# Fitting a minibinder to an M23 family metallopeptidase

A phenylalanine on one of the target's strands offers its ring to the binder, with valines and a tyrosine beside it and several arginines farther along the site. The target is a bacterial M23 family metallopeptidase, and the binder is a helical protein of 65 residues.

Target sequence: MRRRFCRCVLVCVLLTWADPRVVRASCGLNLPPRSTILNEFRRPPCPRCAGQRGIDYATSAGSELVSVARGRVSFAGQVAGTLYVVIDTGSVRVTHGGLQSISVETGEMVAVGQAVGTAGPVTYIGVRRGDWYVDPLACGVRRTRLVAEGDRDPHR

Starting binder: LNKEPKEELKKMQDELQIKLELLADAFYFANGGDKGSYPKFQKQKKKIKKKYKRKIRKLLKKFKE

Modelled complex:
């Protein structure tokens, strides 16, 4: 009687907190300028409809592509004719796609702004938290309760 | 005696999972029919899975020896 009541309450509260998922969502992405966005993140309105699982950016082909996140390179290579670099930050996995060349290897640690290769004319940034795709713009914004952050003006 | 086959199998399964996720990203990036229809995506998905099935089979044969 006694033991079940107290422990059930504590367990429910702790499960509700599922901390890794709710901790300020601090994925900390240093995204390219919003003015370079070609296609925003957008869920498909139907199973076979067009949709965007990440963001497409206009880039200068051959220019240096830099990591938007700090983490470990969990994949670097080609899939279906396209070059990708995936960075595991510990909280999210960040995918850079549309590279022209790759300059990092799987297992390598990278910093924000570190070159990972060269860009194609259109590059992609996708973000996965566990099994979910999330809007990279939501990951790149730390507009918590304060307006002291300087980057909240026209940003979403 | 040896736990290496389990660790190597897990690495192959993790690599397969990453490749399948990236293939889905590529398909939805071209969603709208330009770079691939759903049948083409399914065909490439099967090809990748078949490659890893072959890799796993070779691993298991080595382990039996």
């Amino acid at each position: 009687m006694r033991r079940r009541f107290c422990r059930c309450v504590l367990v429910c509260v702790l499960l509700t907190w599922a901390d890794p998922r709710v901790v300020r969502a601090s994925c900390g992405l240093n995204l390219p300028p919003r003015s370079t966005i070609l296609n925003e993140f957008r869920r498909p309105p139907c199973p076979r409809c067009a949709g965007q699982r990440g963001i497409d950016y206009a880039t200068s082909a051959g220019s240096e592509l830099v990591s938007v996140a700090r983490g470990r390179v969990s994949f670097a290579g080609q899939v279906a004719g396209t070059l990708y670099v995936v960075i595991d930050t510990g909280s999210v996995r960040v995918t850079h796609g549309g590279l022209q060349s790759i300059s990092v290897e799987t297992g390598e640690m990278v910093a924000v702004g570190q070159a990972v290769g060269t860009a194609g004319p259109v590059t992609y940034i996708g973000v996965r938290r566990g099994d979910w795709y999330v809007d990279p713009l939501a990951c790149g914004v730390r507009r918590t309760r304060l307006v002291a952050e300087g980057d909240r003006d026209p940003h979403r | 005696l040896n736990k290496e086959p389990k660790e190597e199998l897990k690495k192959m399964q993790d690599e397969l999972q990453i490749k399948l996720e990236l293939l889905a990203d590529a398909f939805y990036f071209a969603n709208g029919g330009d770079k691939g229809s759903y049948p083409k995506f399914q065909k490439q998905k099967k090809k990748i899975k078949k490659k890893y099935k072959r890799k796993i089979r070779k691993l298991l044969k080595k382990f039996k020896e």

All structures here are computed, and every statement about binding is a prediction drawn from a modelled interface, not a measurement. Each variant is made from and compared with the reference, the best design so far, which is initially the starting binder.

## The patch around the target's Phe75 and Val79

What happens when the binder's first helix takes Ile18Leu and Ala26Ile?

Result: Predicted affinity decreases. In the reference, Ile18 rests on the target's Phe75, and Ala26 grazes its Tyr84. The variant cannot be placed on the target with confidence, so its contacts offer no explanation, and neither change can be singled out.

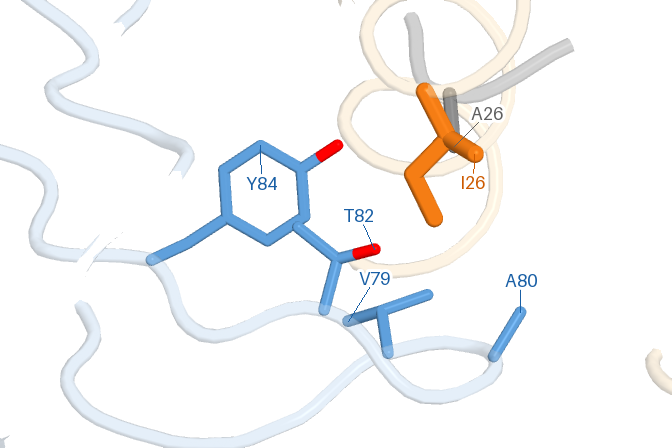
Ala26Ile, with the old side chain in gray, the new one in orange and the target's Val79, Ala80, Thr82 and Tyr84 in blue. Dashes in these pictures mark polar contacts in a single prediction; the text goes by what most predictions agree on, which may be fewer bonds.

How does Leu22Glu, in the same helix, affect the design?

Result: It lowers predicted affinity. Leu22 sits among the target's Phe75, Val79, Tyr84, Val86 and Thr95. No reliable pose emerges for glutamate, but burying a charge in such a largely nonpolar patch is probably costly.

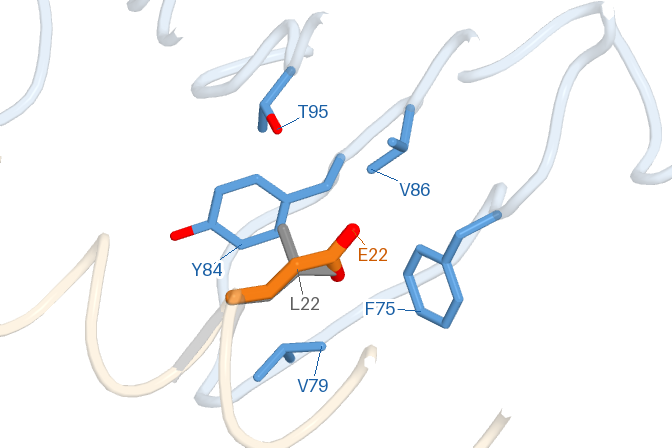
Leu22Glu, with the variant laid onto the earlier design's pose, among the target's Phe75, Val79, Tyr84, Val86 and Thr95.

What about Leu23Ile, one position along?

Result: Predicted affinity falls. Leu23 lies against the target's Val79, whereas the variant's placement is uncertain. Isoleucine is the same size but branches closer to the backbone, which may suit this helical position less well.

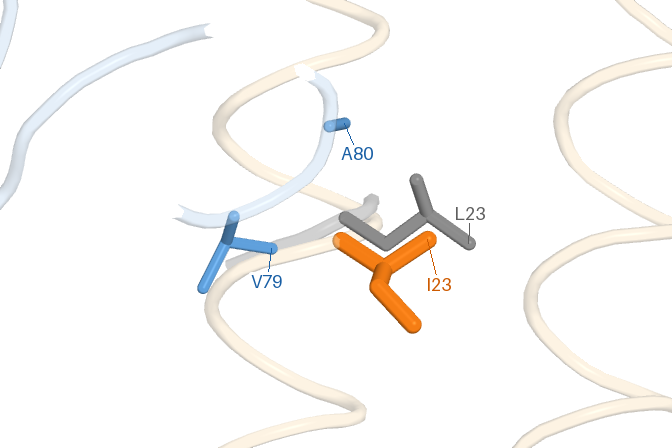
Leu23Ile beside the target's Val79 and Ala80.

What do two glutamines in the first helix, Lys19Gln and Ala26Gln, do?

Result: Predicted affinity increases, and this variant becomes the reference. Gln19 keeps lysine's contacts with the target's Phe75 and Val79. Where alanine hardly reached the target, Gln26 hydrogen-bonds to Tyr84 and the Val79 backbone. These bonds plausibly outweigh the lost contact between binder Tyr38 and target Arg48, though the two changes are not tested separately.

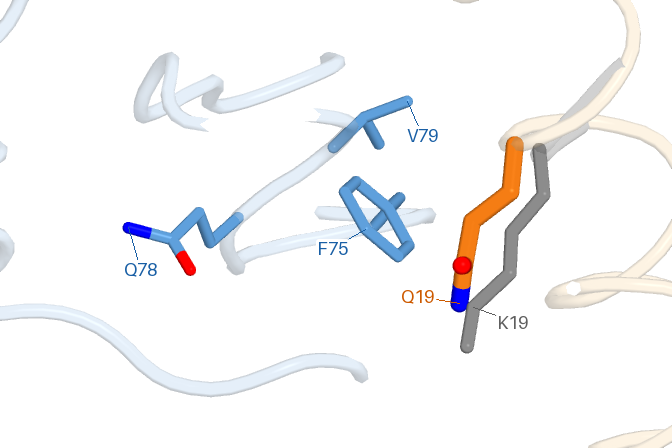
Lys19Gln beside the target's Phe75, Gln78 and Val79.

## The target's loop at Gln52 and Arg53

How does the design respond to Phe29Asn, late in the first helix?

Result: Predicted affinity rises, so Asn29 is carried forward. Phenylalanine leaned on the target's polar Gln52 and Asp56. Asparagine fits against Gln52 and Arg53 and hydrogen-bonds to both the side chain and backbone of that arginine. A small amide appears to match this polar loop better than a nonpolar ring.

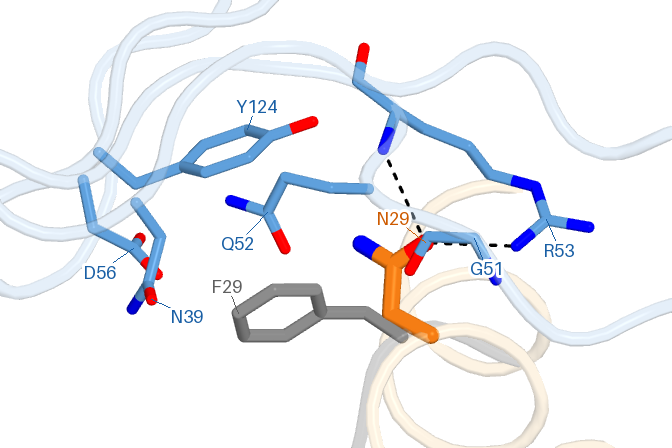
Phe29Asn near the target's Gln52, Arg53 and Asp56.

## The helix faces, from the target's Val79 to Tyr133

What follows from Leu22Val and Gln26Leu in the first helix, with Ile48Val in the second?

Result: Predicted affinity decreases sharply. The shorter Val22 still meets the target's Val79 and Tyr84 but misses Phe75, and leucine cannot make Gln26's hydrogen bonds. Binder position 48 loses its faint contact with Val79, and binder Asp25 loses a salt bridge to target Arg53. Poorer packing and lost polar bonds probably both contribute.

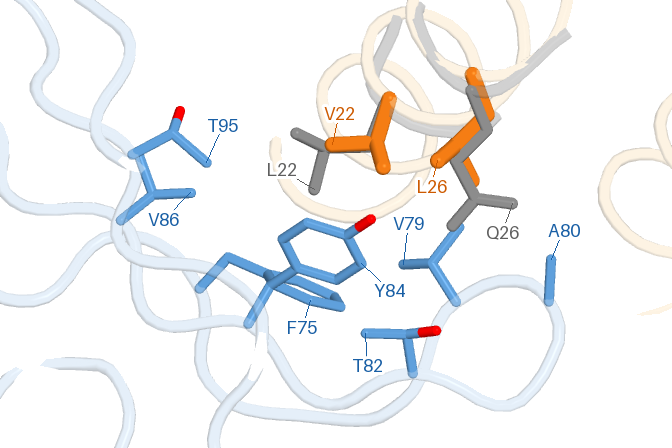
Leu22Val and Gln26Leu with the target's Phe75, Val79, Ala80 and Tyr84.

What if the first helix carries Ile18Val and Leu22Lys?

Result: There is a large drop in predicted affinity. In the reference, Ile18 touches the target's Ser74, Phe75 and Val86, while Leu22 covers Phe75, Val79 and Tyr84. The variant has no dependable pose. As with glutamate, a charge at position 22 may be unwelcome, although shortening position 18 could also matter.

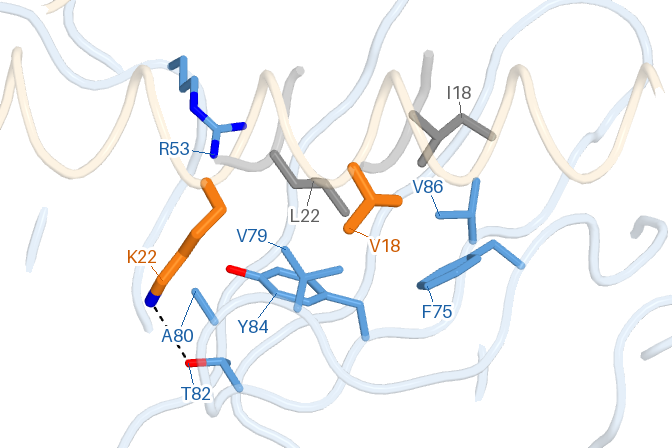
Leu22Lys and Ile18Val with the target's Phe75, Val79, Tyr84 and Val86.

How do Glu15Tyr and Asp25Glu in the first helix fare alongside Gln44Ile in the second?

Result: Together they reduce predicted affinity. Glu15 only skimmed the target, whereas Tyr15 lies on Phe75 and Thr106 and hydrogen-bonds to the Ala76 backbone. However, Glu25 trades aspartate's salt bridge to target Arg53 and hydrogen bond to Tyr133 for a bond to Tyr124. Binder position 44 also stops brushing target Ala80. Added contacts do not guarantee a better prediction.

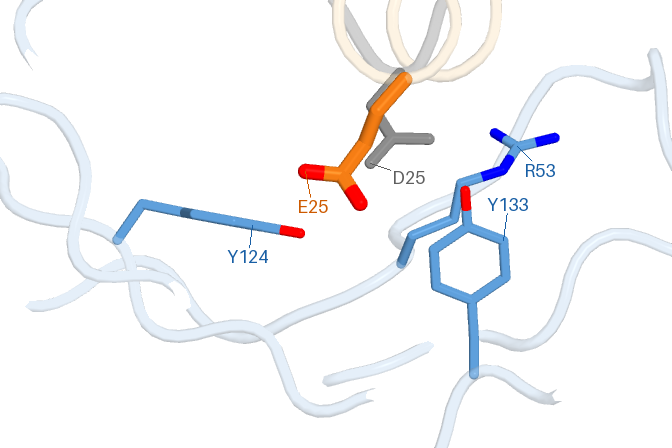
Asp25Glu among the target's Arg53, Tyr124 and Tyr133.

What does Ile48Phe, in the binder's second helix, do alone?

Result: Predicted affinity decreases. The ring settles on the target's Val79, which isoleucine scarcely reached, and binder Tyr28 and Tyr38 gain contacts with target Arg53 and Arg48, respectively. Yet binder Asp25 loses its packing and salt bridge with Arg53. The larger side chain may shift the binder at a cost elsewhere.

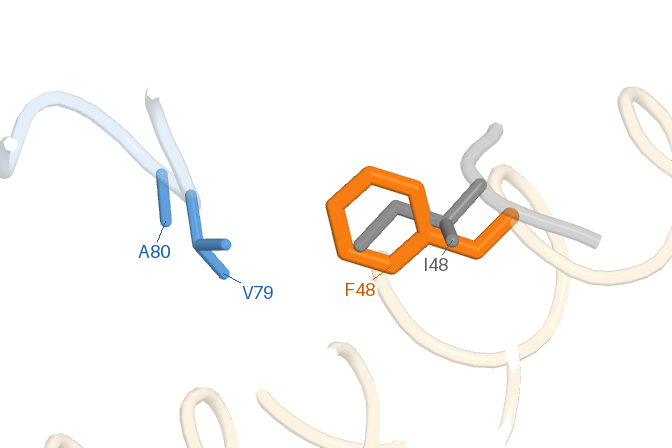
Ile48Phe beside the target's Val79 and Ala80.

Where do Gln19Trp, Asp25Glu and Gln26His, all in the first helix, take the design?

Result: Predicted affinity goes down. Trp19 meets the same target residues as glutamine, Phe75 and Val79. Glu25 again gives up the Arg53 salt bridge and Tyr133 bond for a bond to Tyr124, while His26 rests on target Ala80 without glutamine's hydrogen bonds. New contacts from binder Leu22 to target Val86, and from binder Tyr38 to target Arg48, apparently do not compensate.

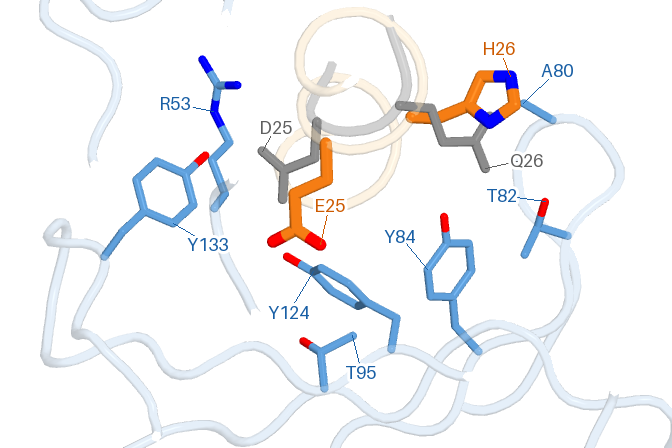
Asp25Glu and Gln26His with the target's Arg53, Ala80, Tyr84, Tyr124 and Tyr133.

## The target's arginines and the Ala80 edge

What comes of Leu23Phe and Tyr28Phe in the first helix, plus Gln42Asp in the second?

Result: Predicted affinity increases greatly, and all three changes enter the reference. Phe23 contacts the target's Ala80 in place of Val79. Phe28 stays against target Arg48, and its backbone hydrogen-bonds to Arg53. Asp42 forms a salt bridge with Arg48, where glutamine had no lasting contact.

Elsewhere, binder Gln19 gains a hydrogen bond to the target's Gln78 backbone, Gln26 gains one to Thr82, and Leu22 reaches Val86, although Asp25 loses its Arg53 salt bridge. The new charge pair and a better-seated helix may both help, but no single change can claim the gain.

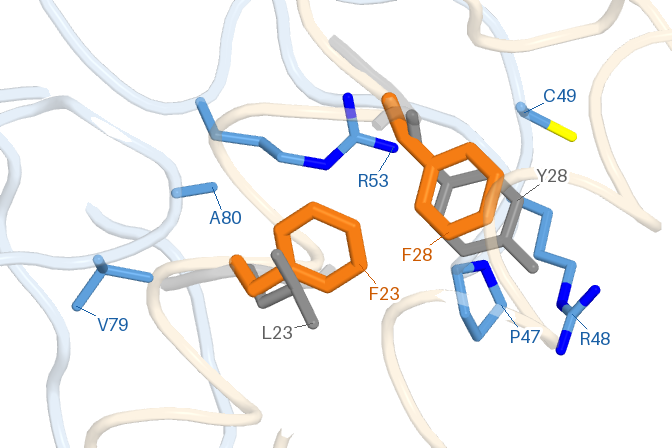
Tyr28Phe and Leu23Phe with the target's Arg48, Arg53, Val79 and Ala80.

What happens with Ala24Arg and Asp25Glu in the first helix and Gly33Val in the loop that follows?

Result: Predicted affinity falls steeply. Ala24 made no stable contact, and arginine brings a positive charge close to the target's Arg128. Asp25 now pairs with that same arginine and bonds to Tyr133, and Glu25 exchanges both interactions for a bond to Tyr124. Val33 loses glycine's backbone hydrogen bond with target Arg48 and merely brushes Ala50. Any of these could hurt, despite a new backbone bond between binder Phe28 and target Gly51.

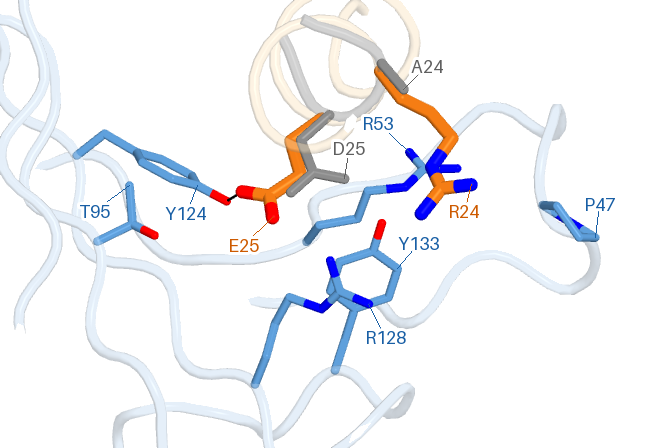
Asp25Glu and Ala24Arg with the target's Arg53, Tyr124, Arg128 and Tyr133.

How about Glu21Asn and Gln26Arg in the first helix, with Asp42Glu in the second?

Result: Predicted affinity declines. Asn21 touches target Arg128 but lacks glutamate's salt bridge to Arg93. Arg26 bonds to the target's Ala80 backbone in place of Val79, Thr82 and Tyr84. Binder Gln19 loses its bond to Gln78, while Asn29 gains one to target Gln52. Since Glu42 preserves the Arg48 salt bridge, the other two changes are likelier causes.

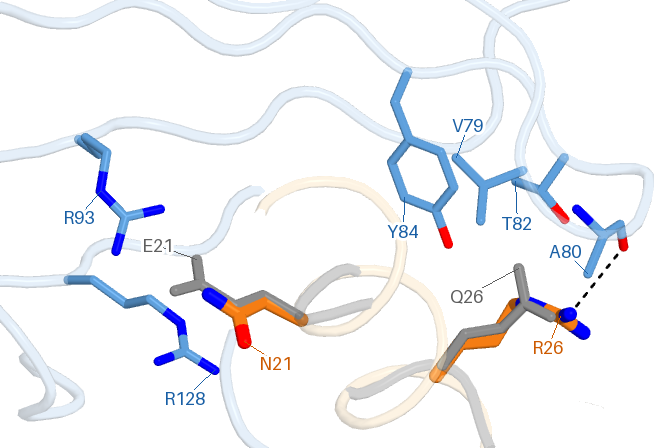
Gln26Arg and Glu21Asn with the target's Val79, Ala80, Thr82, Tyr84, Arg93 and Arg128.

## The binder's loop and its flanking helices

What does the loop change Gly33Val do by itself?

Result: A large decrease in predicted affinity follows. Glycine's backbone bond with target Arg48 disappears, valine finds no consistent contact, and binder Tyr38 loses its own bond to the Arg48 backbone. Glycine allows backbone angles that valine resists, and this loop probably depends on that freedom.

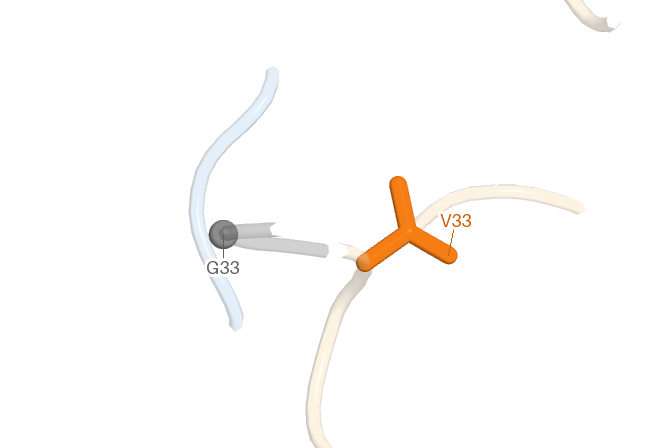
Gly33Val, with the old binder laid onto the new pose and no target residue near enough to draw.

What if Asp25Glu in the first helix is paired with Gly32Lys in the loop?

Result: Predicted affinity decreases. Glu25 bonds to target Tyr124 and forfeits the Arg128 salt bridge and Tyr133 bond. Gly32 lightly touched the target's Arg48, Cys49 and Ala50, while lysine skims only Ala50. Binder Gly33 also loses its backbone bond, suggesting a disturbed loop.

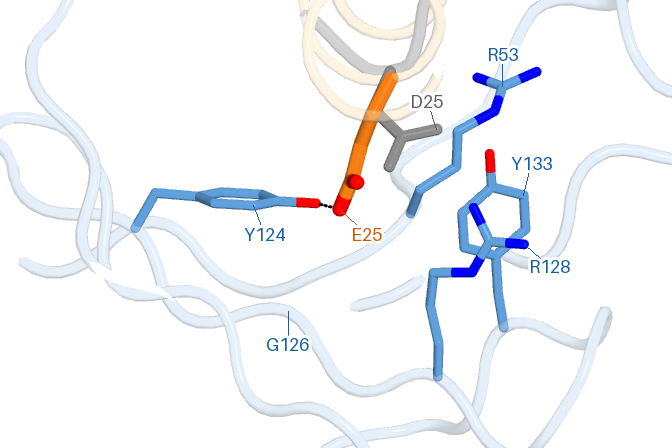
Asp25Glu near the target's Arg53, Tyr124, Arg128 and Tyr133.

How does the first helix respond to Phe23Leu together with Ala30Gly?

Result: Predicted affinity is lower. Gly30 adds a backbone bond with target Gly51, where alanine had no steady partner. Position 23 returns from target Ala80 to Val79, the bonds from binder Gln19 to Gln78 and Gln26 to Thr82 vanish, and Asp25 no longer packs against Tyr133. Those bonds arrived with Phe23, so its ring may help seat the helix, though glycine could also destabilize it.

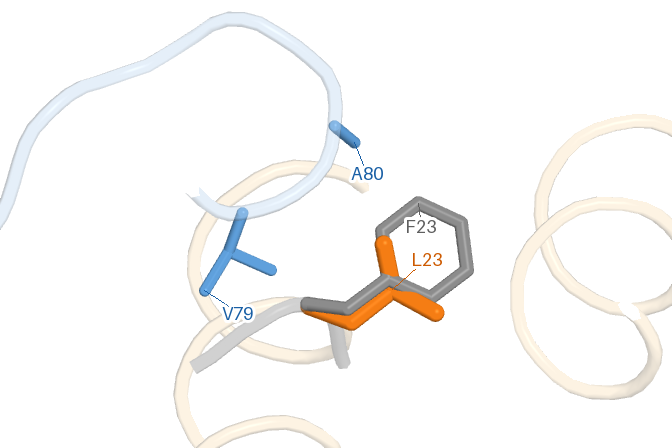
Phe23Leu beside the target's Val79 and Ala80.

What is the effect of Gln26Met and Asp42Ala, one in each helix?

Result: The pair lowers predicted affinity. Methionine lies against the target's Tyr84 and Tyr124 but gives up the hydrogen bonds to Val79, Thr82 and Tyr84. Alanine removes the salt bridge to target Arg48. Nonpolar packing seems a poor exchange for these combined losses.

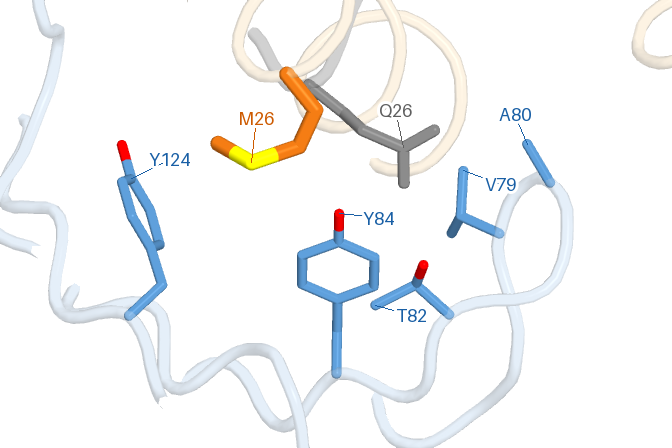
Gln26Met among the target's Val79, Thr82, Tyr84 and Tyr124.

What do Asn29Tyr in the first helix and Gly32Leu in the loop bring?

Result: Predicted affinity drops markedly. Tyr29 still touches the target's Gln52 and bonds to Asn39, but asparagine's bonds to Arg53 are gone. Leu32 presses on target Ala50, which glycine only grazed. Binder Phe28 and Gly33 lose their backbone bonds, and Asp25 loses its packing against Tyr133. The added bulk may hold the binder away from the target's loop.

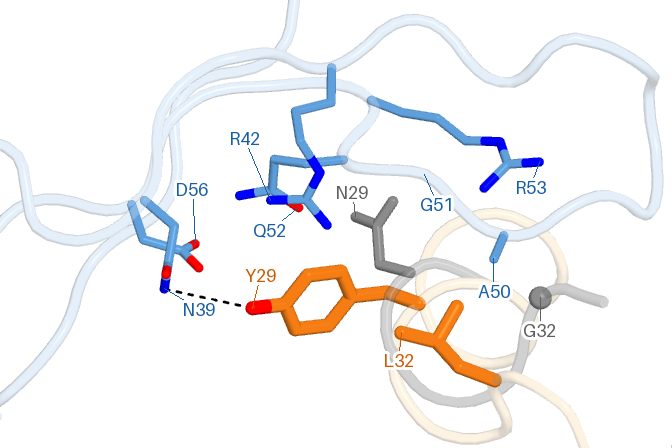
Asn29Tyr and Gly32Leu with the target's Asn39, Ala50, Gln52 and Arg53.

## The whole interface

The best design carries Lys19Gln, Leu23Phe, Ala26Gln, Tyr28Phe, Phe29Asn and Gln42Asp. Its predicted affinity is far above that of the starting binder, and its interface is modelled with confidence.

Final binder: LNKEPKEELKKMQDELQIQLELFADQFFNANGGDKGSYPKFDKQKKKIKKKYKRKIRKLLKKFKE

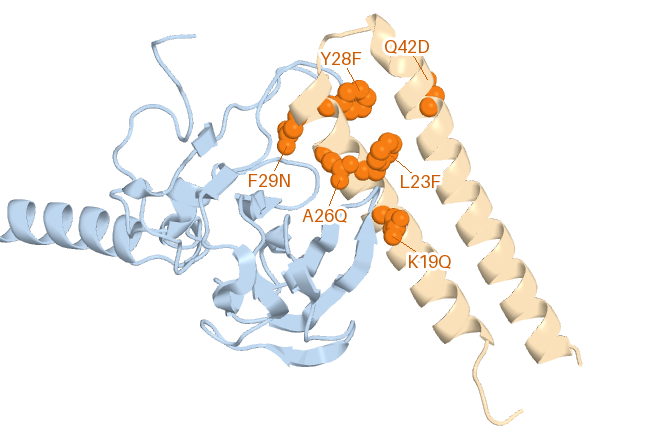
The final complex, with the target in pale blue, the binder in pale orange and side chains that differ from the start as orange spheres.

The predictions favor a helix that lays nonpolar side chains on the target's patch: Ile18 against Phe75, Leu22 among Phe75, Val79 and Tyr84, and Phe23 against Ala80. Around these they favor amides, with binder Gln19 bonding to the target's Gln78 backbone, Gln26 to Val79, Thr82 and Tyr84, and Asn29 to Arg53. Of the retained changes, only Phe29Asn is tested alone.

The target's arginines appear best served by acids, with binder Glu21 facing Arg93, Asp25 facing Arg128 and Asp42 facing Arg48. In the binder's loop, glycine at position 33 lets the backbone bond with that of target Arg48.

The clearest things to avoid, according to the predictions, are a charge at binder position 22, valine at 33, isoleucine at 23 and phenylalanine at 48. Combined changes also argue, less directly, against lengthening Asp25 to glutamate, replacing Gln26, adding bulk at position 32, or placing a positive charge beside the target's Arg128.